A binder for this site on a nucleotide-binding universal stress protein (UspA family) from Glycomyces has a mixed surface to match. Aromatic and aliphatic side chains lie among charged ones, and the exposed edge of a β-strand offers backbone groups for hydrogen bonding. All structures and changes in binding described here come from computer modelling, not from measurement.

Target sequence: MAQEERERVLVGVDGSEASIRALRWAMRYAERTGAVIEAVHVWQVPTTYGSPVKAVPGENFAETGERALNETVDHELAGRKDLEVRRIAQGGHPSDVMVERSRSADLLVVGSRGQGGLKGALLGSVSLRCVTHAACPVVVIRAED

Starting design, a 65-residue minibinder: MSIKLKLVKKIGNFFIFDLELDGKADALLVIKAKNPNSKEVDEDYFTKPLAEAYKESGVAEKVKQ

Predicted starting complex, target first:
């Protein structure tokens, strides 16, 4: 059993191209460092006028989110077995969840939308809050040229 | 393993580095300054791989000039 703590790398996965680039980078990084990847999908219960919307029969946001997260992670792993990816589907507001989880992480990886990263390119609202408020260093993955 | 950092800019309380992983420079690293007016990175945030890359970058030496 390892006595040293492994580096924990946090990635938000919401199905966007930006989040998938972030996950891919985290996998490249973990291949070199032995880090554990925490892939987090944050699902929300819809609300109307501040009250939760009643779910339609058969709707389960947690299960749907969990399935989508697993599908994305499995696809990106492409059969590799040497990476440890912890898959966390959690309810809440995405930015709040990710900022809070950053307090227990060593590195947070986010994608940028559009070109240039911080060159005036737009980060999504969640990524911007993470860069501003995370309790650990943040890696921002540029959009592909 | 090759992790390389090159300082790009300081904005407010944050240092921004170009981050190269195995020859591919597709990322930026954003990390807090030690305090708002510090020219030093808060090294308590570094993991071992990033600390090694930061040392190799020469930024700490340049800041102390």
């Amino acid at each position: 059993m390892a006595q040293e703590e492994r580096e924990r790398v946090l990635v938000g996965v919401d199905g966007s191209e930006a989040s998938i680039r972030a996950l891919r980078w985290a996998m490249r990084y973990a291949e070199r460092t032995g880090a554990v990847i925490e892939a987090v999908h944050v699902w929300q219960v819809p609300t109307t006028y501040g009250s939760p919307v009643k779910a339609v029969p058969g709707e389960n946001f947690a299960e749907t989110g969990e399935r989508a997260l697993n599908e994305t992670v499995d696809h990106e792993l492409a059969g590799r077995k040497d990476l440890e990816v912890r898959r966390i589907a959690q309810g809440g507001h995405p930015s709040d969840v990710m900022v809070e989880r950053s307090r227990s992480a060593d590195l947070l990886v986010v994608g940028s939308r559009g070109q240039g990263g911080l060159k005036g390119a737009l980060l999504g609202s969640v990524s911007l809050r993470c860069v501003t408020h995370a309790a650990c260093p943040v890696v921002v993955i540029r959009a592909e040229d | 393993m090759s992790i390389k950092l090159k300082l790009v800019k300081k904005i407010g309380n944050f240092f921004i580095f170009d981050l190269e992983l195995d020859g591919k420079a597709d990322a930026l690293l954003v990390i807090k300054a030690k305090n708002p007016n510090s020219k030093e990175v808060d090294e308590d945030y570094f993991t071992k791989p990033l600390a090694e890359a930061y040392k190799e970058s020469g930024v700490a030496e340049k800041v102390k000039q």

In this design, the binder's third strand pairs with the target's strand around Val138 and Val140, while its second strand and nearby loops cover the target helix bearing Trp25, Arg28, Tyr29 and Arg32. Each variant is compared with the parent sequence, the best design up to that point. Mutations always refer to the binder.

## Variant 1: M1P

The binder's N-terminal Met1 rests against the target's Arg32. With proline here, predicted affinity rises, and M1P joins the parent sequence. Pro1 keeps the same contact, so the contacts do not explain the gain, although a rigid ring may be easier to order than a flexible methionine.

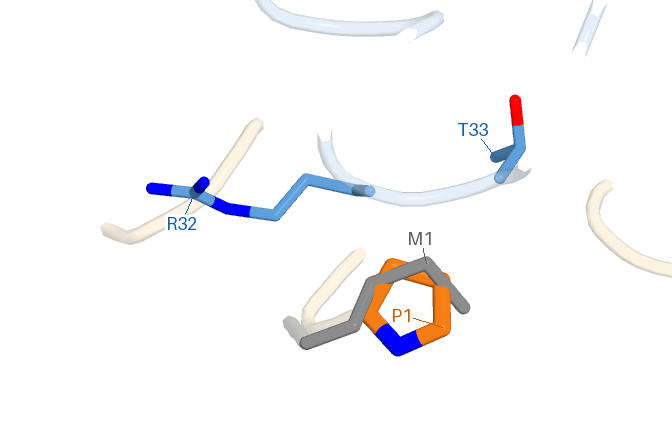
M1P beside the target's Arg32 and Thr33, with the old side chain in gray, the new one in orange and target residues in blue. Dashes in these pictures mark polar contacts in a single prediction; the text goes by what most predictions agree on, which may be fewer bonds.

## Variant 2: D22Y

Asp22, in a binder loop, lies against the target's Arg32 and forms a salt bridge with it. Tyrosine leaves predicted affinity essentially unchanged, and the parent sequence stands. The ring still meets Arg32, so either its packing offsets the lost charge pair or that pair contributes little.

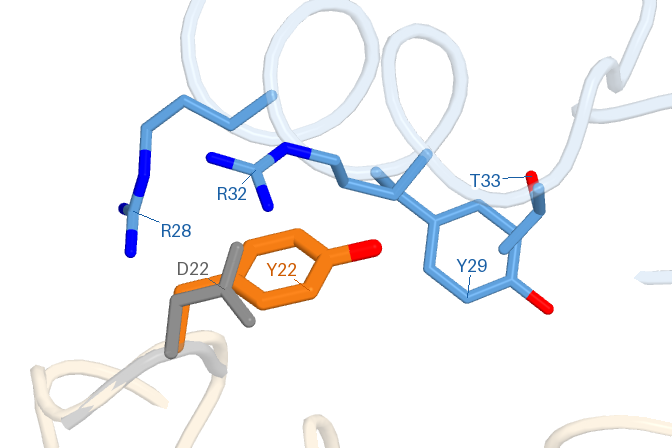
D22Y with the target's Arg28, Tyr29, Arg32 and Thr33.

## Variant 3: L21A

Leu21, on the binder's second strand, nestles among the target's Trp25, Arg28 and Tyr29, and its backbone hydrogen-bonds to Arg28. The alanine variant underperforms in silico and is dropped. Ala21 only grazes Trp25, and the hydrogen bond is gone. A methyl group is probably too small to cover this largely aromatic patch.

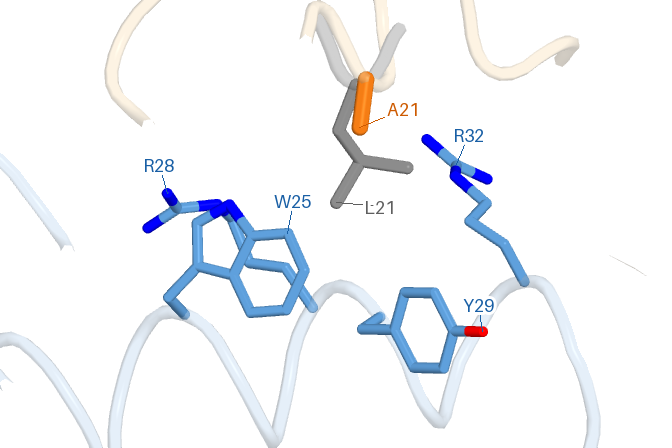
L21A with the target's Trp25, Arg28, Tyr29 and Arg32.

## Variant 4: L21T

Threonine replaces the same leucine, which contacts the target's Trp25, Arg28 and Tyr29. The result is a poorer predicted binder, so Leu21 stays. Thr21 just brushes Trp25 and Arg28, and the binder's Ile3 also loses contact with Tyr29. A short, partly polar side chain appears to lack the necessary nonpolar reach.

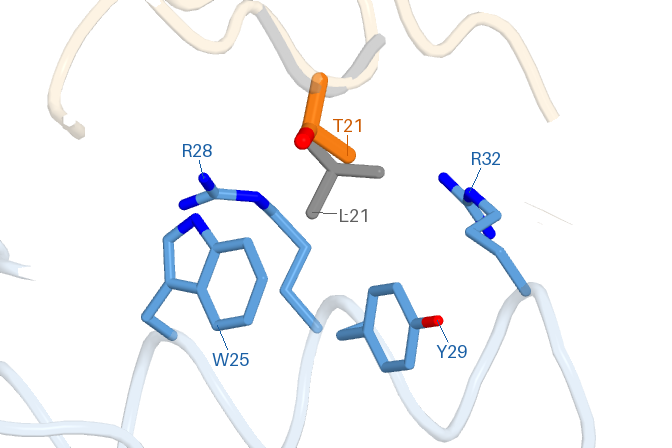
L21T near the target's Trp25, Arg28, Tyr29 and Arg32.

## Variant 5: T47L

The binder's loop residue Thr47 sits against the target's Glu7 and Asp106. Predicted affinity falls with leucine, and the mutation is discarded. Leu47 touches Asp106 but no longer Glu7. A larger side chain with no hydroxyl may fit poorly beside these carboxylates.

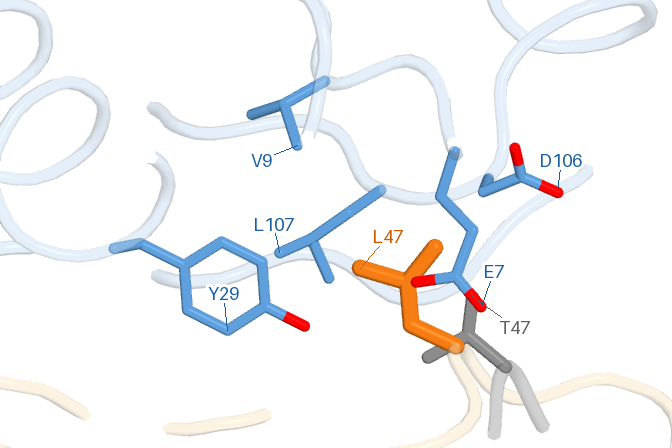
T47L with the target's Glu7, Val9, Tyr29, Asp106 and Leu107.

## Variant 6: Y45L

Tyr45, in the same binder loop, lies across the target's Ala135, Cys136 and Pro137. The leucine variant outperforms its parent in silico, and the parent sequence becomes M1P+Y45L. Of those target residues, Leu45 contacts only Pro137, so the gain does not come from a wider footprint. A compact aliphatic group may simply settle more easily against the proline ring.

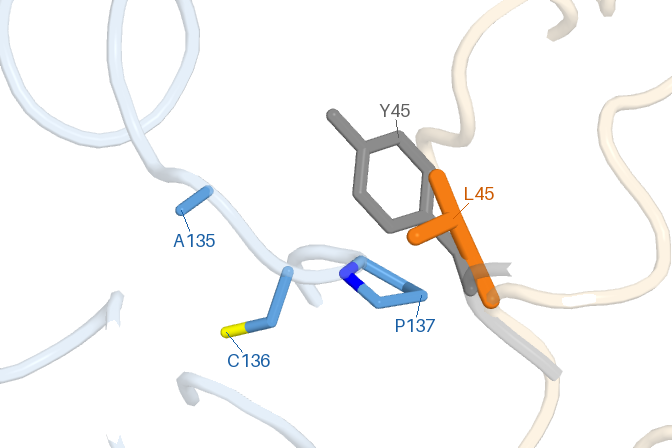
Y45L with the target's Ala135, Cys136 and Pro137.

## Variant 7: L21F

Phenylalanine takes the place of the binder's Leu21 against the target's Trp25, Arg28 and Tyr29. The two designs perform about equally in silico, and leucine is retained. Phe21 preserves these contacts and the backbone hydrogen bond and also reaches Arg32, while the binder's Asp22 stops packing against that arginine. The patch seems to accept a larger hydrophobic group without rewarding it.

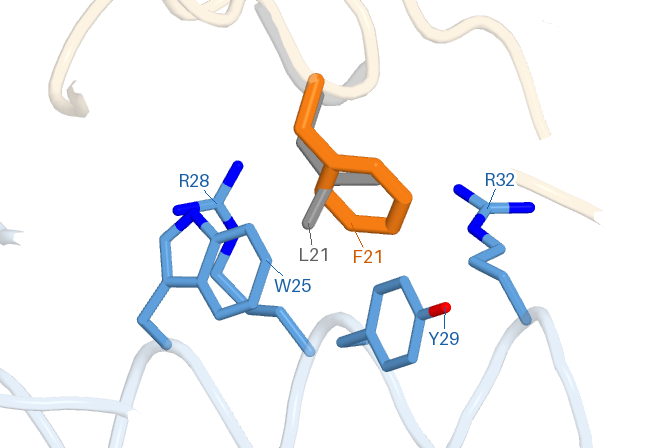
L21F among the target's Trp25, Arg28, Tyr29 and Arg32.

## Variant 8: F46L

Phe46, in a binder loop, has no persistent contact with the target. Leucine makes no appreciable difference to predicted affinity and is not adopted. It also stays clear of the target, which probably explains the tolerance.

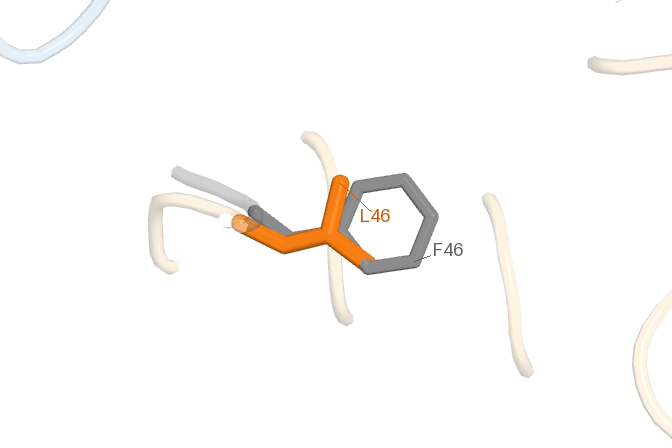
F46L, with no target residue near enough to be drawn.

## Variant 9: K48P

Lys48, in the binder's first helix, hydrogen-bonds through its backbone to the target's Glu7. The proline variant is a comparable predicted binder, leaving the parent sequence as it is. Proline has no amide hydrogen to donate and loses the contact, but the binder's Thr47 gains a hydrogen bond to Glu7 that may compensate.

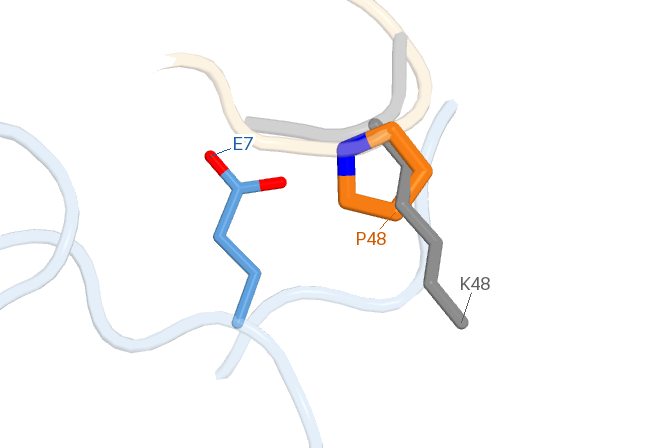
K48P beside the target's Glu7.

## Variant 10: V8I

Val8, on the binder's first strand, makes no lasting target contact. Predicted affinity holds level with isoleucine, so valine remains. Ile8 grazes the target's Arg142, apparently too lightly to matter.

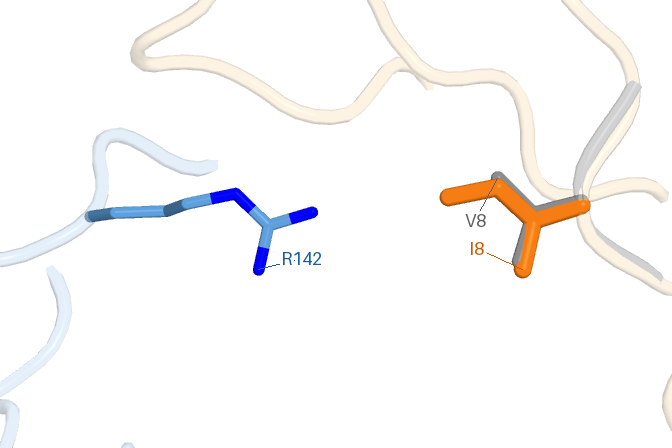
V8I near the target's Arg142.

## Variant 11: K6R

Lys6, on the same binder strand, also lies outside the interface. With arginine, the design matches its parent in silico and is not carried forward. Arg6 keeps the charge and finds no target partner. New contacts elsewhere, including those of the binder's Leu28 and Val30 with the target's Leu118, bring no evident benefit.

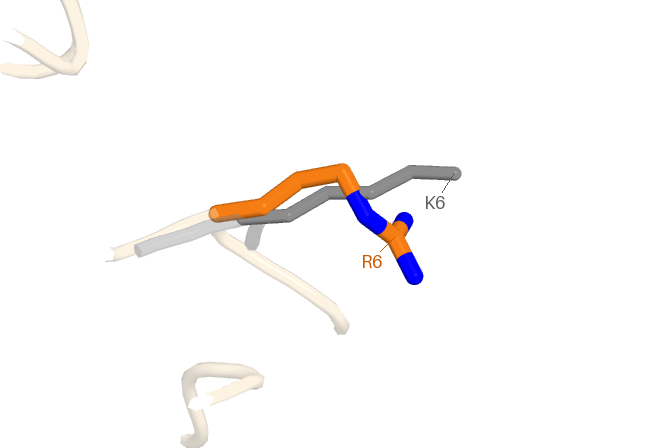
K6R, which has no target residue close enough to show.

## Variant 12: F14Q

Phe14, on the binder's second strand, leans on the target's Thr132. Glutamine yields a similar predicted binder, and the parent sequence is kept. Gln14 instead hydrogen-bonds to the backbone of the target's Val131, suggesting that a polar contact can stand in for aromatic packing here.

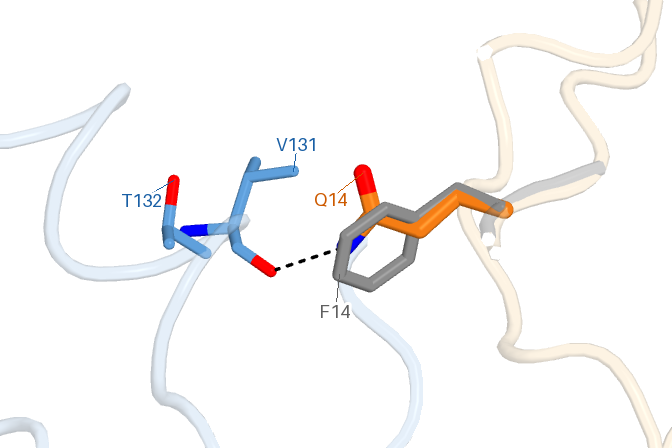
F14Q with the target's Val131 and Thr132.

## Variant 13: L50M

Leu50, in the binder's first helix, makes glancing contact with the target's Tyr29 and Leu107. Methionine barely moves predicted affinity and is set aside. Met50 sits more fully against Leu107, but the binder's Ala27 loses contact with the target's Trp25, and the changes may cancel.

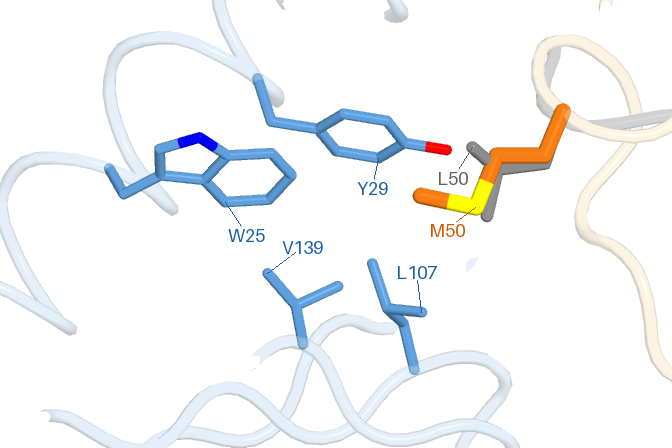
L50M with the target's Trp25, Tyr29, Leu107 and Val139.

## Variant 14: K48Q

Glutamine replaces the binder's Lys48, whose backbone bonds to the target's Glu7. Performance in silico stays about the same, and lysine remains. Gln48 has no stable target contact. Together with K48P, this suggests that both the hydrogen bond and the positive charge are dispensable.

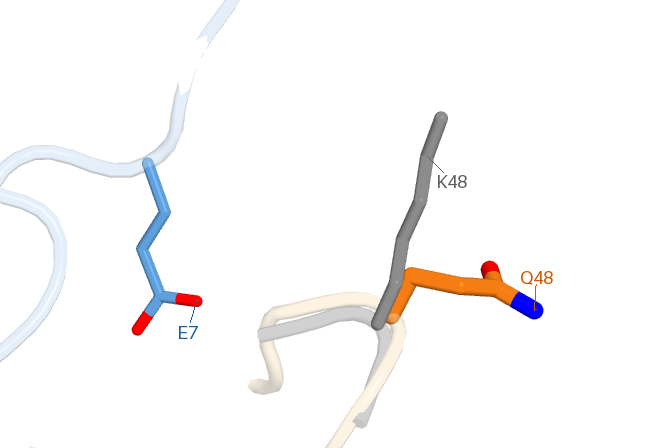
K48Q beside the target's Glu7.

## Variant 15: L21M

The binder's Leu21, seated on the target's Trp25, Arg28 and Tyr29, becomes methionine. Predicted affinity is on a par with the parent sequence, which is retained. Like phenylalanine, Met21 keeps the leucine's contacts and extends to Arg32. The series suggests that this position needs a hydrophobic side chain of about leucine's size or larger, with some freedom of shape.

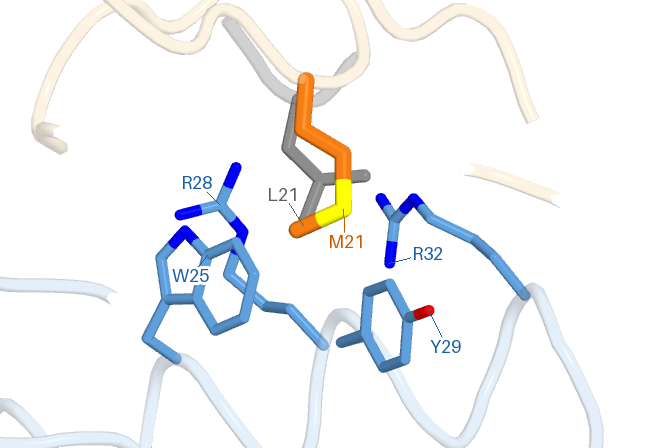
L21M with the target's Trp25, Arg28, Tyr29 and Arg32.

## Variant 16: I31W

Ile31, on the binder's third strand, rests on the target's Pro137 next to the paired backbones. With tryptophan, predicted affinity falls sharply, and the mutation is rejected. Trp31 makes no sustained target contact, the binder shifts position, and its Phe14 loses the target's Thr132. The indole is probably too bulky for the space.

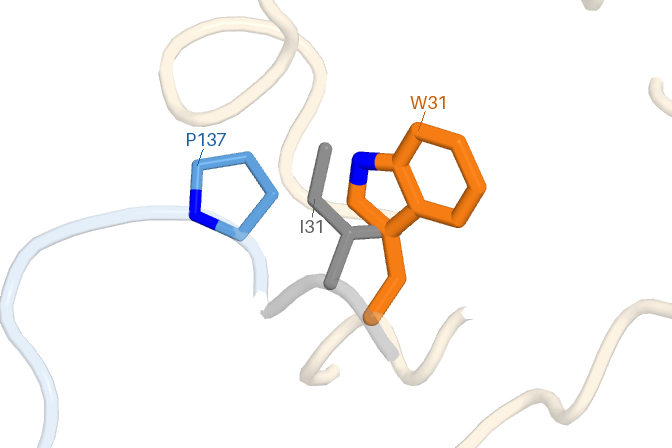
I31W beside the target's Pro137.

## Variant 17: T47K

In the current parent sequence, the binder's Thr47 contacts the target's Glu7 and Asp106 and hydrogen-bonds to its Tyr29. Lysine gives a poorer predicted binder and is not kept. Lys47 touches both acids and forms a salt bridge with Asp106, but the Tyr29 bond is lost, as is the backbone bond from the binder's Ala25 to the target's Arg142. Since leucine also underperforms in silico, small size or a hydroxyl may matter more here than complementary charge.

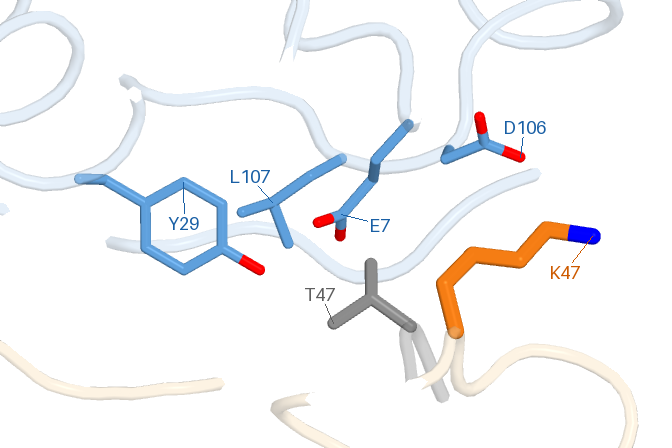
T47K with the target's Glu7, Tyr29, Asp106 and Leu107.

## Variant 18: D18Q

Asp18, on the binder's second strand, forms a salt bridge with the target's Arg142. The glutamine variant is roughly level in silico, so the parent sequence is unchanged. Gln18 has no regular target partner. The bridge may be worth little, or contacts gained elsewhere may make up for it.

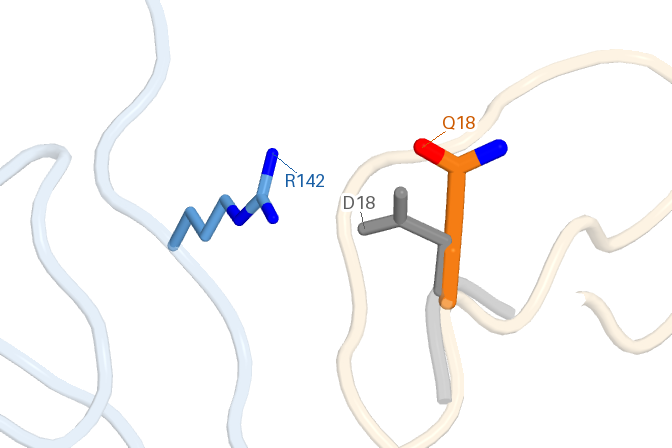
D18Q near the target's Arg142.

## Variant 19: I16V

Ile16, also on the binder's second strand, touches the target's Leu118. Shortening it to valine leaves predicted affinity much as it was, and isoleucine stays. Val16 still reaches Leu118, so the extra carbon appears unnecessary.

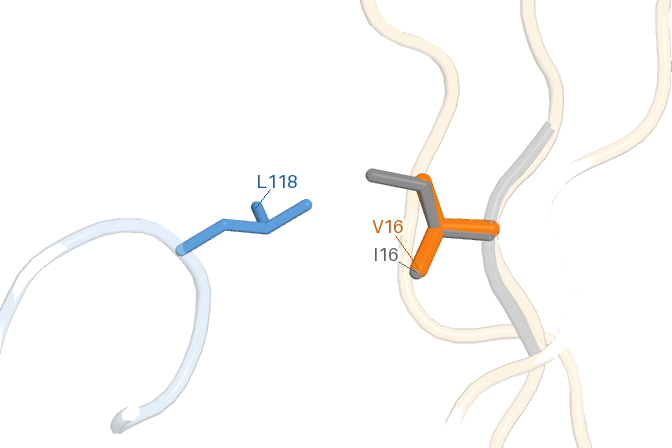
I16V beside the target's Leu118.

## The resulting design

The best design overall is M1P+Y45L, a far better predicted binder than the starting design, with a confidently modelled interface.

Final sequence: PSIKLKLVKKIGNFFIFDLELDGKADALLVIKAKNPNSKEVDEDLFTKPLAEAYKESGVAEKVKQ

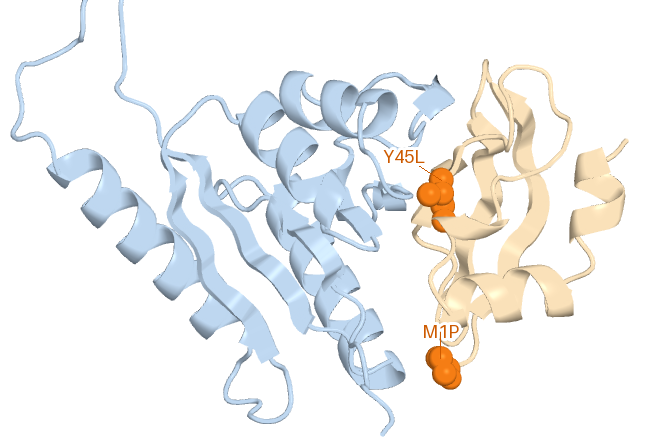
The final complex, with the target in pale blue, the binder in pale orange and the side chains changed by M1P+Y45L as orange spheres.

## What the target wants from a binder

The modelled interface is built on backbone pairing of the binder's Asp26, Leu28 and Val30 with the target's Arg142, Val140 and Val138, with the binder's Leu19 covering the target's Trp25 and Val139. These positions are not varied, so their importance is inferred from structure alone.

Around them, the predictions favor a sizeable hydrophobic side chain at binder position 21, such as leucine, methionine or phenylalanine, over the target's Trp25, Arg28 and Tyr29. Against the target's Pro137 they favor moderate aliphatic groups, isoleucine at binder position 31 and leucine at 45. They also prefer a small, polar threonine at 47, beside the target's Glu7 and Asp106, and proline over methionine at the binder's N-terminus, next to the target's Arg32.

The salt bridges from binder positions 18 and 22 can each be given up with little predicted effect, and the substitutions tried at 6, 8, 14, 16, 46, 48 and 50 are tolerated. The predictions argue against short side chains at 21, larger ones at 47 even when the charge is complementary, and above all a bulky tryptophan at 31.